# Varying an antibody Fv against an ABM domain protein

Target, an ABM domain-containing protein from Pseudomonadota: MQKLSIIRFKPKPECFDEFVAGITAFNGSKHRIFHLMRSGDELHAIVIRNSEILTQDAADGVNWLDGQRHLLQEFDAINRHTIALSGDLIHSTIE

Starting antibody Fv: VH: QVQLVQSGAEVKKPGASVKVSCKASGYTFTDDATNWMRQAPGQGLEWMGWIDAKYRETTYADKFQGRVTFTLDTSISTAYMELSRLRSDDTAVYYCAREEYKRGNVIIDKWGQGTLVTVSS VL: DVVMTQSPLSLPVTLGQPASISCRSSQSLLNGFLLNVLHWYLQKPGQSPQLLIYLASNRAWGVPDRFSGSGSGTDFTLKISRVEAEDVGVYYCMQNLHIPATFGQGTKLEIK

Predicted structure:
Amino acid sequence: MQKLSIIRFKPKPECFDEFVAGITAFNGSKHRIFHLMRSGDELHAIVIRNSEILTQDAADGVNWLDGQRHLLQEFDAINRHTIALSGDLIHSTIE
Amino acid sequence: QVQLVQSGAEVKKPGASVKVSCKASGYTFTDDATNWMRQAPGQGLEWMGWIDAKYRETTYADKFQGRVTFTLDTSISTAYMELSRLRSDDTAVYYCAREEYKRGNVIIDKWGQGTLVTVSS
Amino acid sequence: DVVMTQSPLSLPVTLGQPASISCRSSQSLLNGFLLNVLHWYLQKPGQSPQLLIYLASNRAWGVPDRFSGSGSGTDFTLKISRVEAEDVGVYYCMQNLHIPATFGQGTKLEIK
Repeated sequence: MQKLSIIRFKPKPECFDEFVAGITAFNGSKHRIFHLMRSGDELHAIVIRNSEILTQDAADGVNWLDGQRHLLQEFDAINRHTIALSGDLIHSTIE
Repeated sequence: QVQLVQSGAEVKKPGASVKVSCKASGYTFTDDATNWMRQAPGQGLEWMGWIDAKYRETTYADKFQGRVTFTLDTSISTAYMELSRLRSDDTAVYYCAREEYKRGNVIIDKWGQGTLVTVSS
Repeated sequence: DVVMTQSPLSLPVTLGQPASISCRSSQSLLNGFLLNVLHWYLQKPGQSPQLLIYLASNRAWGVPDRFSGSGSGTDFTLKISRVEAEDVGVYYCMQNLHIPATFGQGTKLEIK
């Protein structure tokens, strides 16, 4: 079973390109479907992963993000630097 | 080192109010929220709510809404919890605790020593 | 409110033997990162609680490796591979994904 995750970031304006380069490099060695979308001042990462590797992949990602917080703005007191949503992938035209 | 030092034990009568202080050191007080919990004698832990210094936002557990107020004095890195209209079943040890943001989550990692509040006639 | 149910509530253990504590939540504790927002605390006699395990399986700083956490979704386990005298106290699981944050009832670990 595959999961789809949408992870929202709000890079500092002066750090936007640096964060994009960093997240691209981090994910370039991964074996999963990965997209980035710019939406205004936000960057959204879309990740599709198999459930079998999900726990370790999620842990690796948040460990990496701990070192990137200086490039990011916070959303609010609850969400801080990231907002994440995940669910079951029930249909895809990406083969 | 991260420390939270609370005010001393208090004895109150029903209907009174109590204000517990929690002085923080060893971290940037305005970066992390302060949580409040209590533990009645011989009982488990109960979360009362939190207050965030950076955004000056509060959340109270529904059970305490209307009777509890959290405040801060950032100049002395101190959080306060005030509980009003005390009842005998408010007798408990009250704890403050710091949360740290790590790995995409907030983690309650350091607790104060506790403040015993006894409510008796 | 999310109900956290611990088992057993009383756990007598012989020194040097393993111990295991179960925690079950009434709702899933997986967040948007698909991480389990479940933590374990130890309250030693006369002390305030101390963090042992955060996010189901991560040991807090200074916690010995004989402590481990596992589980996902609604079912979680804390294990002590070899119980020592200093491990006596009450163990609590806690979730802070759903508001209000809630604790299990506690498991009292004693040396028999």

Binder residues carry the prefix H: for the heavy chain or L: for the light chain, and target residues have none. Numbering is sequential along each chain rather than by an antibody scheme. All structures and binding effects here were computed, not measured.

The site spanned a loop, a helical stretch and nearby strands. CDR-H2 met the target's loop from Glu74 to Ile78. CDR-H3 reached from Arg80 and Thr82 across to the helical residues Val62, Asn63, Asp66 and Arg69, while CDR-L1 lay against both the helical stretch and the strand bearing Ala84 and Ser86. Each mutant was made from, and compared with, the working design, meaning the best one so far.

## The aromatic contacts and CDR-H3

With H:Y55K and L:F33I in place, the binder was predicted to fall far short of the starting design. H:Tyr55 had hydrogen-bonded to Glu74 and rested on Asp76 and Ala77, while L:Phe33 had covered Val62, Thr82 and Ala84. The mutant could not be placed reliably on the target. Because two aromatic rings went at once, the cost of each was unknown.

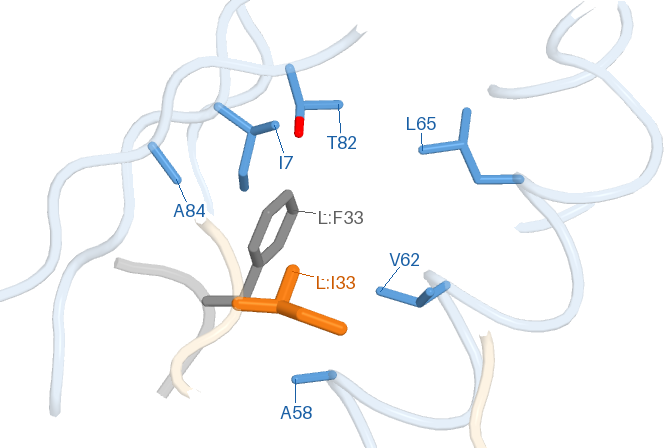
L:F33I near Val62, Thr82 and Ala84, with the old side chain in gray, the new one in orange and target residues in blue. Only one of the repeated predictions is pictured each time, with dashes for its possible hydrogen bonds; the description keeps to bonds found in a majority of the models.

The next mutant combined H:D31E with H:Y101F, and the computed verdict was neutral for binding. H:Phe101 kept the tyrosine's packing against Arg69 and Arg80 and its backbone hydrogen bond to Arg69, losing only the bond to Thr82. H:Asp31 had grazed Arg80, whereas the longer glutamate approached the like-charged Glu74. The tyrosine hydroxyl seemed dispensable, but neither substitution was kept.

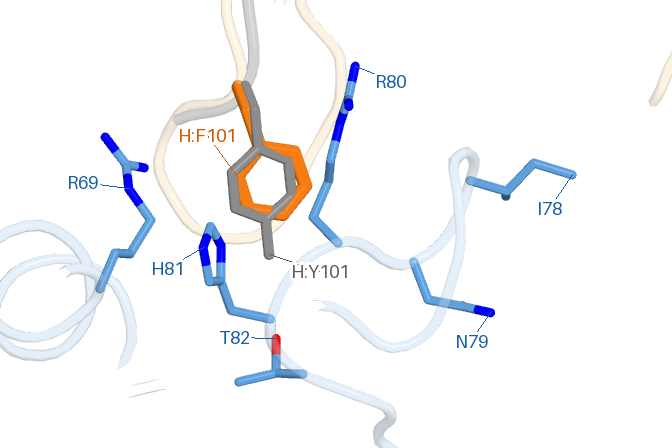
H:Y101F among Arg69, Arg80 and Thr82.

When H:Y101G was introduced, the modelled complex was far weaker. Glycine removed the whole ring that had lain against Arg69 and Arg80, and no dependable binding mode emerged. Aromatic faces pack well on arginine side chains, and the contrast with phenylalanine suggested that the ring was the important part.

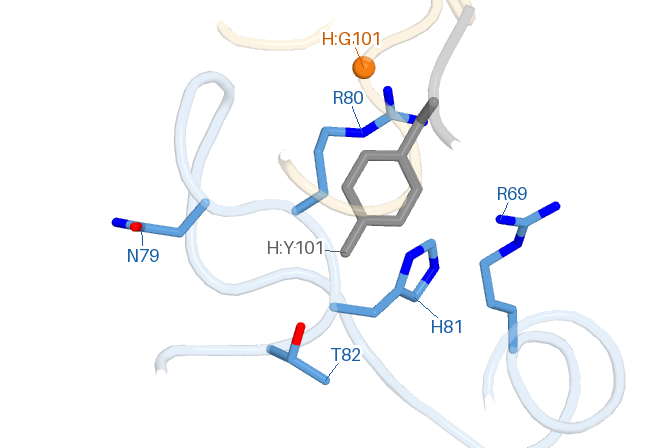
H:Y101G laid onto the earlier design's pose, beside Arg69, Arg80 and Thr82.

The predicted outcome for H:G104E, relative to the working design, was a gain. Glycine had only brushed the target. Glutamate packed against Val62 and Leu65, formed a salt bridge with Arg69 and hydrogen-bonded to Thr82, which lost its bond to H:Tyr101. Filling this space and pairing with the arginine apparently outweighed the nearby negative charge of Asp66. This mutant became the working design.

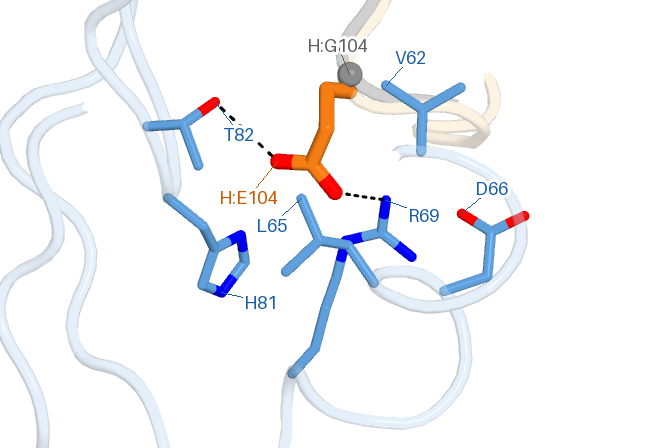
H:G104E with Val62, Leu65, Asp66, Arg69 and Thr82.

## Along the loop from Glu74 to Arg80

Carrying H:Y55N, the binder underperformed the working design in the calculations. Asparagine is polar but short, and it made only glancing contact with Ala77. The tyrosine's hydrogen bond to Glu74 and its packing across Glu74, Asp76 and Ala77 were gone, as was the packing of H:Lys54 on Glu74. Reach and surface area probably both mattered, and tyrosine stayed.

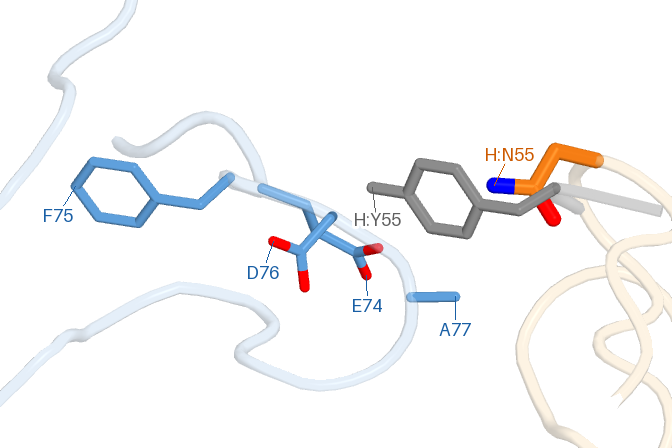
H:Y55N opposite Glu74, Asp76 and Ala77.

For H:V106W, the prediction was a stabilizing effect on binding. Valine had made no lasting contact with the target. The larger tryptophan lay against Arg80 and hydrogen-bonded to the backbone of Ile78, a combination suited to an indole, with its broad face and NH donor. Nearby, H:Tyr101 gained a bond to the backbone of Asn79, and H:Lys54 packed against Arg80 despite their like charges. The substitution was carried forward.

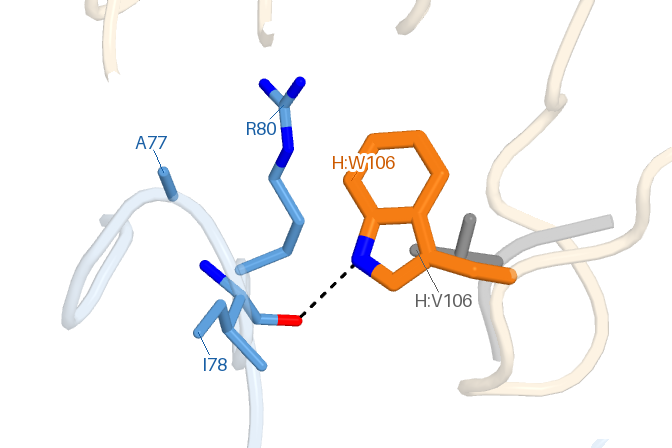
H:V106W beside Ala77, Ile78 and Arg80.

When H:E104Q and H:W106F were introduced together, the predicted complex was weaker. Glutamine preserved the contacts with Val62, Leu65 and Thr82 but could not form the Arg69 salt bridge. Phenylalanine packed against Ile78 and Arg80 but had no donor for the Ile78 backbone, and CDR-H2 also lost some packing on the loop. Each conservative change thus removed a polar interaction, and either or both could have caused the decline. The pair was dropped.

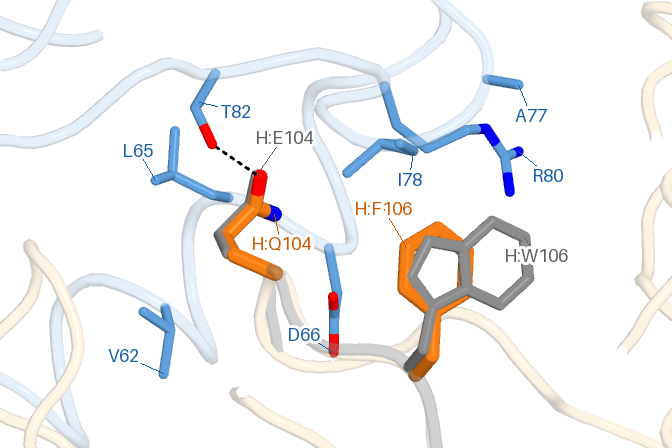
H:E104Q and H:W106F with Val62, Leu65, Ile78, Arg80 and Thr82.

## CDR-L1, the strands and the helical face

Set against the working design, L:G32N with L:F33L was computed to be a wash. Asparagine kept the backbone hydrogen bond to Ser86, added one to the backbone of Ala84 and touched Ala84 and Leu85. Leucine retained the phenylalanine's contacts with Ile7 and Ala84 but not those with Val62 and Thr82. A gain may have offset a loss, or both changes may have mattered little. Neither was adopted.

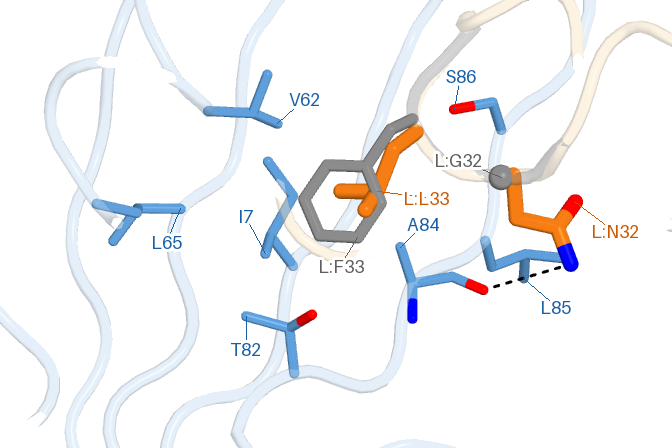
L:G32N and L:F33L near Ile7, Val62, Ala84, Leu85 and Ser86.

With H:E57M and L:F33N in place, the binder was expected to perform far below the working design, and its position on the target was uncertain. H:Glu57 had touched only Ala77, while L:Phe33 had sat among Ile7, Val62, Thr82 and Ala84. A small polar amide in that largely nonpolar patch was the likelier problem, although this mutant did not isolate it.

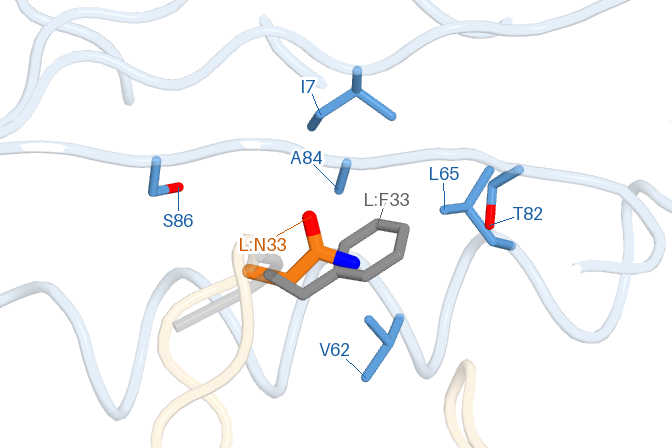
L:F33N superimposed on the earlier design's pose, among Ile7, Val62, Thr82 and Ala84.

Another mutant paired H:R103K with L:L34N, and the computed verdict was stabilizing. Lysine kept the arginine's hydrogen bonds to Asn63 and Asp66 and its contact with Val62, though it no longer packed on Asn63. L:Asn34 stayed against Leu54 and traded the leucine's packing on Lys3 and Ser86 for hydrogen bonds to Ser5 and Ser86. An amide plausibly suited those serines, but the credit belonged to the pair, and both entered the working design.

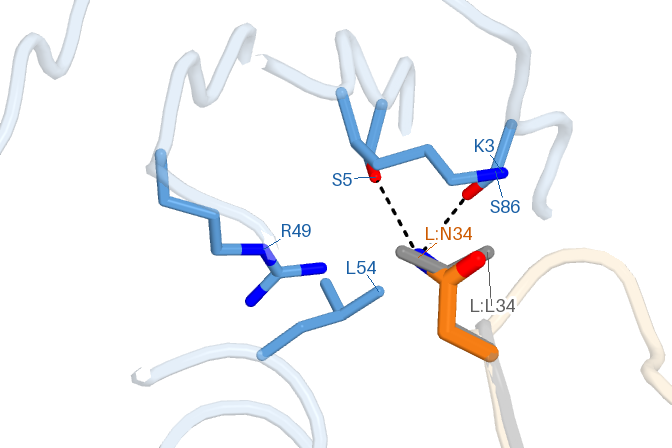
L:L34N with Lys3, Ser5, Leu54 and Ser86.

Once L:G32M was introduced, the modelled complex was much weaker. Methionine preserved the backbone bond to Ser86 and added packing along Ala84, Leu85 and Ser86, while neighbouring L:Phe33 lost contact with Val62. The contacts alone did not explain so large a drop, though a long side chain may have disturbed how CDR-L1 sat on the strand.

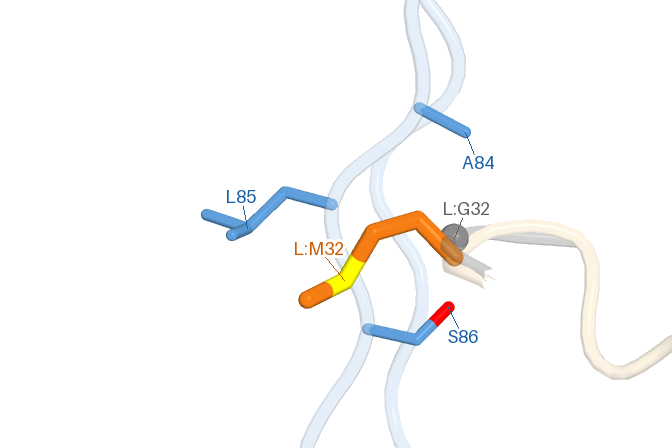
L:G32M alongside Ala84, Leu85 and Ser86.

## Around Ala77, Arg80 and Ser86

The predicted result of H:D52R, compared with the working design, was a loss. Aspartate had simply rested on Ala77. Arginine added a salt bridge to Glu74 and a hydrogen bond to the Ala77 backbone, but it also pressed against the positively charged Arg80, and L:Leu35 lost its contact with Ala58. Repulsion or bulk may have cost more than the new bonds returned.

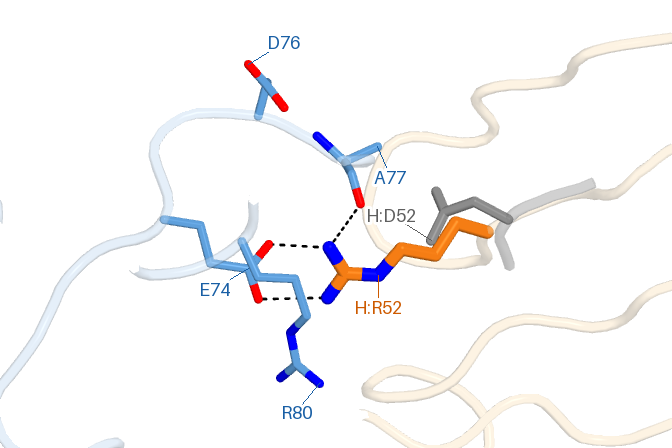
H:D52R near Glu74, Ala77 and Arg80.

With H:Y101L and H:W106V, the binder trailed the working design by a wide predicted margin. Both aromatic residues had packed against Arg80 and hydrogen-bonded to the backbone of the target's loop, and their aliphatic replacements gave no trustworthy pose. Earlier designs had docked with H:Val106, so losing H:Tyr101 probably added to the cost of giving up the tryptophan.

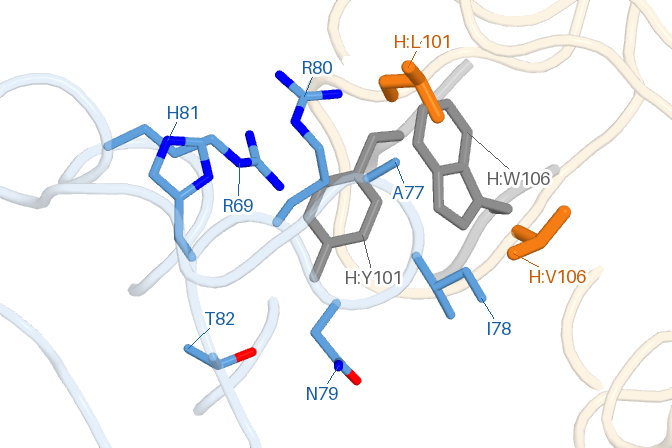
H:Y101L and H:W106V laid onto the earlier design's pose, with Arg69, Ile78, Asn79 and Arg80.

The single substitution L:G32W was computed to be strongly destabilizing for binding. Glycine had hydrogen-bonded to Ser86 through its backbone, whereas the tryptophan mutant found no convincing placement. Together with the methionine result, this suggested limited room beside the strand, perhaps enough for asparagine but not for a large side chain.

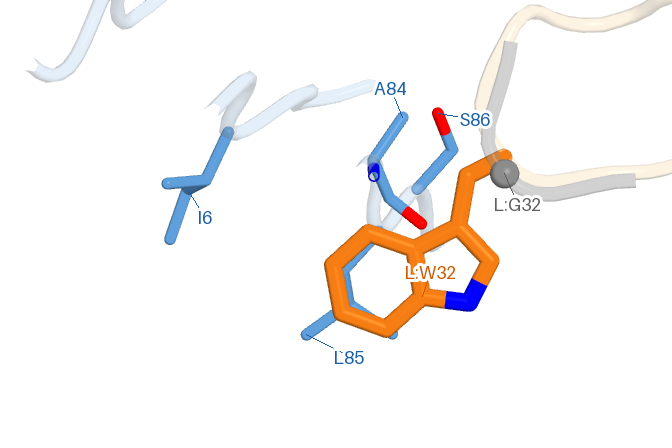
L:G32W overlaid on the earlier design's pose, next to Ala84, Leu85 and Ser86.

When H:E57V was introduced, predicted binding was essentially no different. Valine touched Ala77 as glutamate had, and H:Trp50 picked up a contact with the same alanine. This position appeared not to need its charge, and the working design was left as it was.

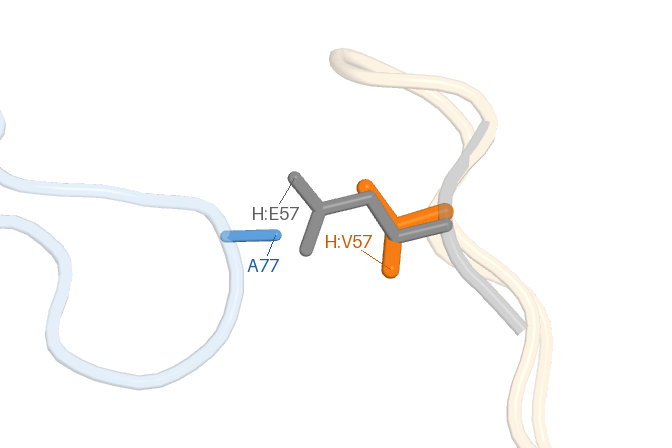
H:E57V beside Ala77.

For H:D31G together with H:Y101V, the computed outcome was a large loss against the working design. H:Asp31 had by then formed a backbone hydrogen bond to Arg80, and H:Tyr101 had engaged Arg69, Asn79 and Arg80. The mutant's contacts could not be assigned with confidence. The result fitted the other removals of the ring at H:101, although a contribution from H:D31G could not be excluded.

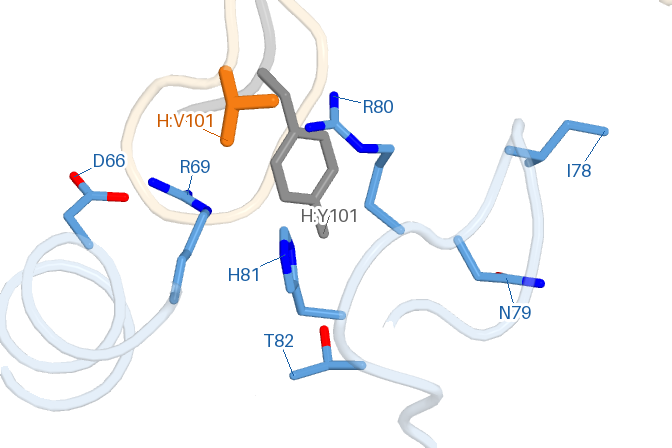
H:Y101V placed on the earlier design's pose, near Arg69, Asn79 and Arg80.

With L:N36S in place, the binder was predicted to outperform the working design. Neither asparagine nor serine touched the target consistently, and the differences appeared in their neighbours. L:Gly32 gained a backbone-to-backbone hydrogen bond with Ser86 and L:Leu35 reached Ala59, while L:Asn34 lost its bonds to Ser5 and Ser86. The smaller residue may have let CDR-L1 settle more favorably against the target. The substitution was kept.

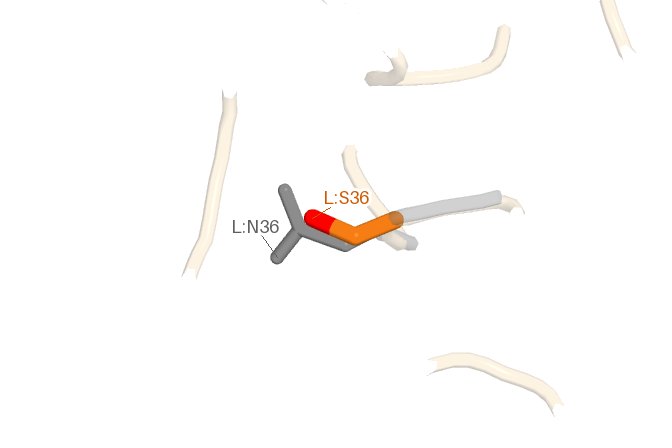
L:N36S, with no target residue close enough to be drawn.

The verdict on H:D52E was a neutral effect on predicted binding. Glutamate rested on Ala77 just as aspartate had. A slightly longer acid was accommodated where arginine had been unfavorable, consistent with a limit on either positive charge or size. Aspartate was retained.

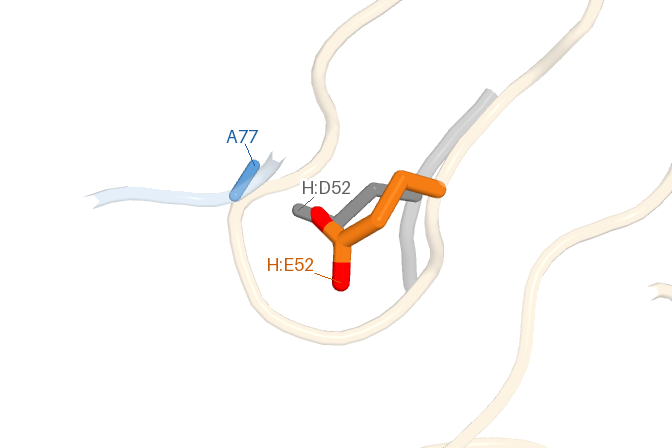
H:D52E next to Ala77.

## The interface as a whole

The best design carried H:R103K, H:G104E, H:V106W, L:L34N and L:N36S. It was predicted to bind far better than the starting Fv, and its interface was modelled with confidence.

Its sequence: VH: QVQLVQSGAEVKKPGASVKVSCKASGYTFTDDATNWMRQAPGQGLEWMGWIDAKYRETTYADKFQGRVTFTLDTSISTAYMELSRLRSDDTAVYYCAREEYKKENWIIDKWGQGTLVTVSS VL: DVVMTQSPLSLPVTLGQPASISCRSSQSLLNGFNLSVLHWYLQKPGQSPQLLIYLASNRAWGVPDRFSGSGSGTDFTLKISRVEAEDVGVYYCMQNLHIPATFGQGTKLEIK

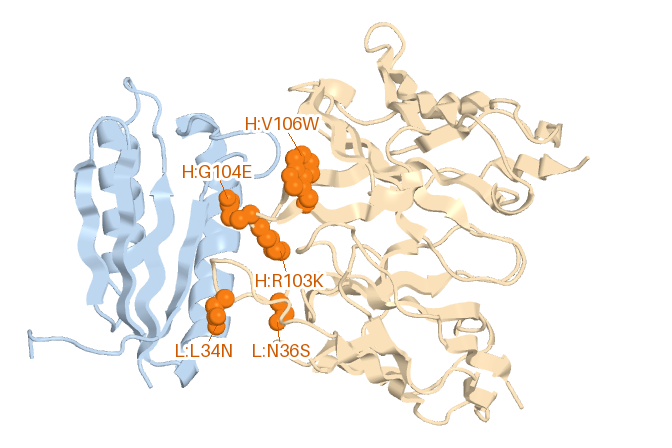
The whole final complex, with the target in pale blue, the binder in pale orange and the side chains that differ from the start as orange spheres.

In CDR-H3, the predictions favored an aromatic ring at H:101 against Arg69 and Arg80, a glutamate at H:104 to pair with Arg69 while packing on Val62 and Leu65, and a tryptophan at H:106 to cover Arg80 and bond to the loop backbone. In CDR-H2, they favored H:Tyr55 across Glu74, Asp76 and Ala77, beside the salt bridge from H:Lys54 to Glu74. Either acid served at H:52, and H:57 accepted valine as readily as glutamate.

In CDR-L1, they favored glycine at L:32 against Ser86, a sizeable hydrophobic residue such as phenylalanine at L:33, and serine in the supporting position L:36. L:Asn34 and H:Lys103 were supported only as a pair.

The changes to avoid, according to the predictions, were bulk at L:32, arginine at H:52, a short polar residue at H:55 and probably at L:33, loss of the ring at H:101, and joint removal of the H:104 charge and the H:106 indole.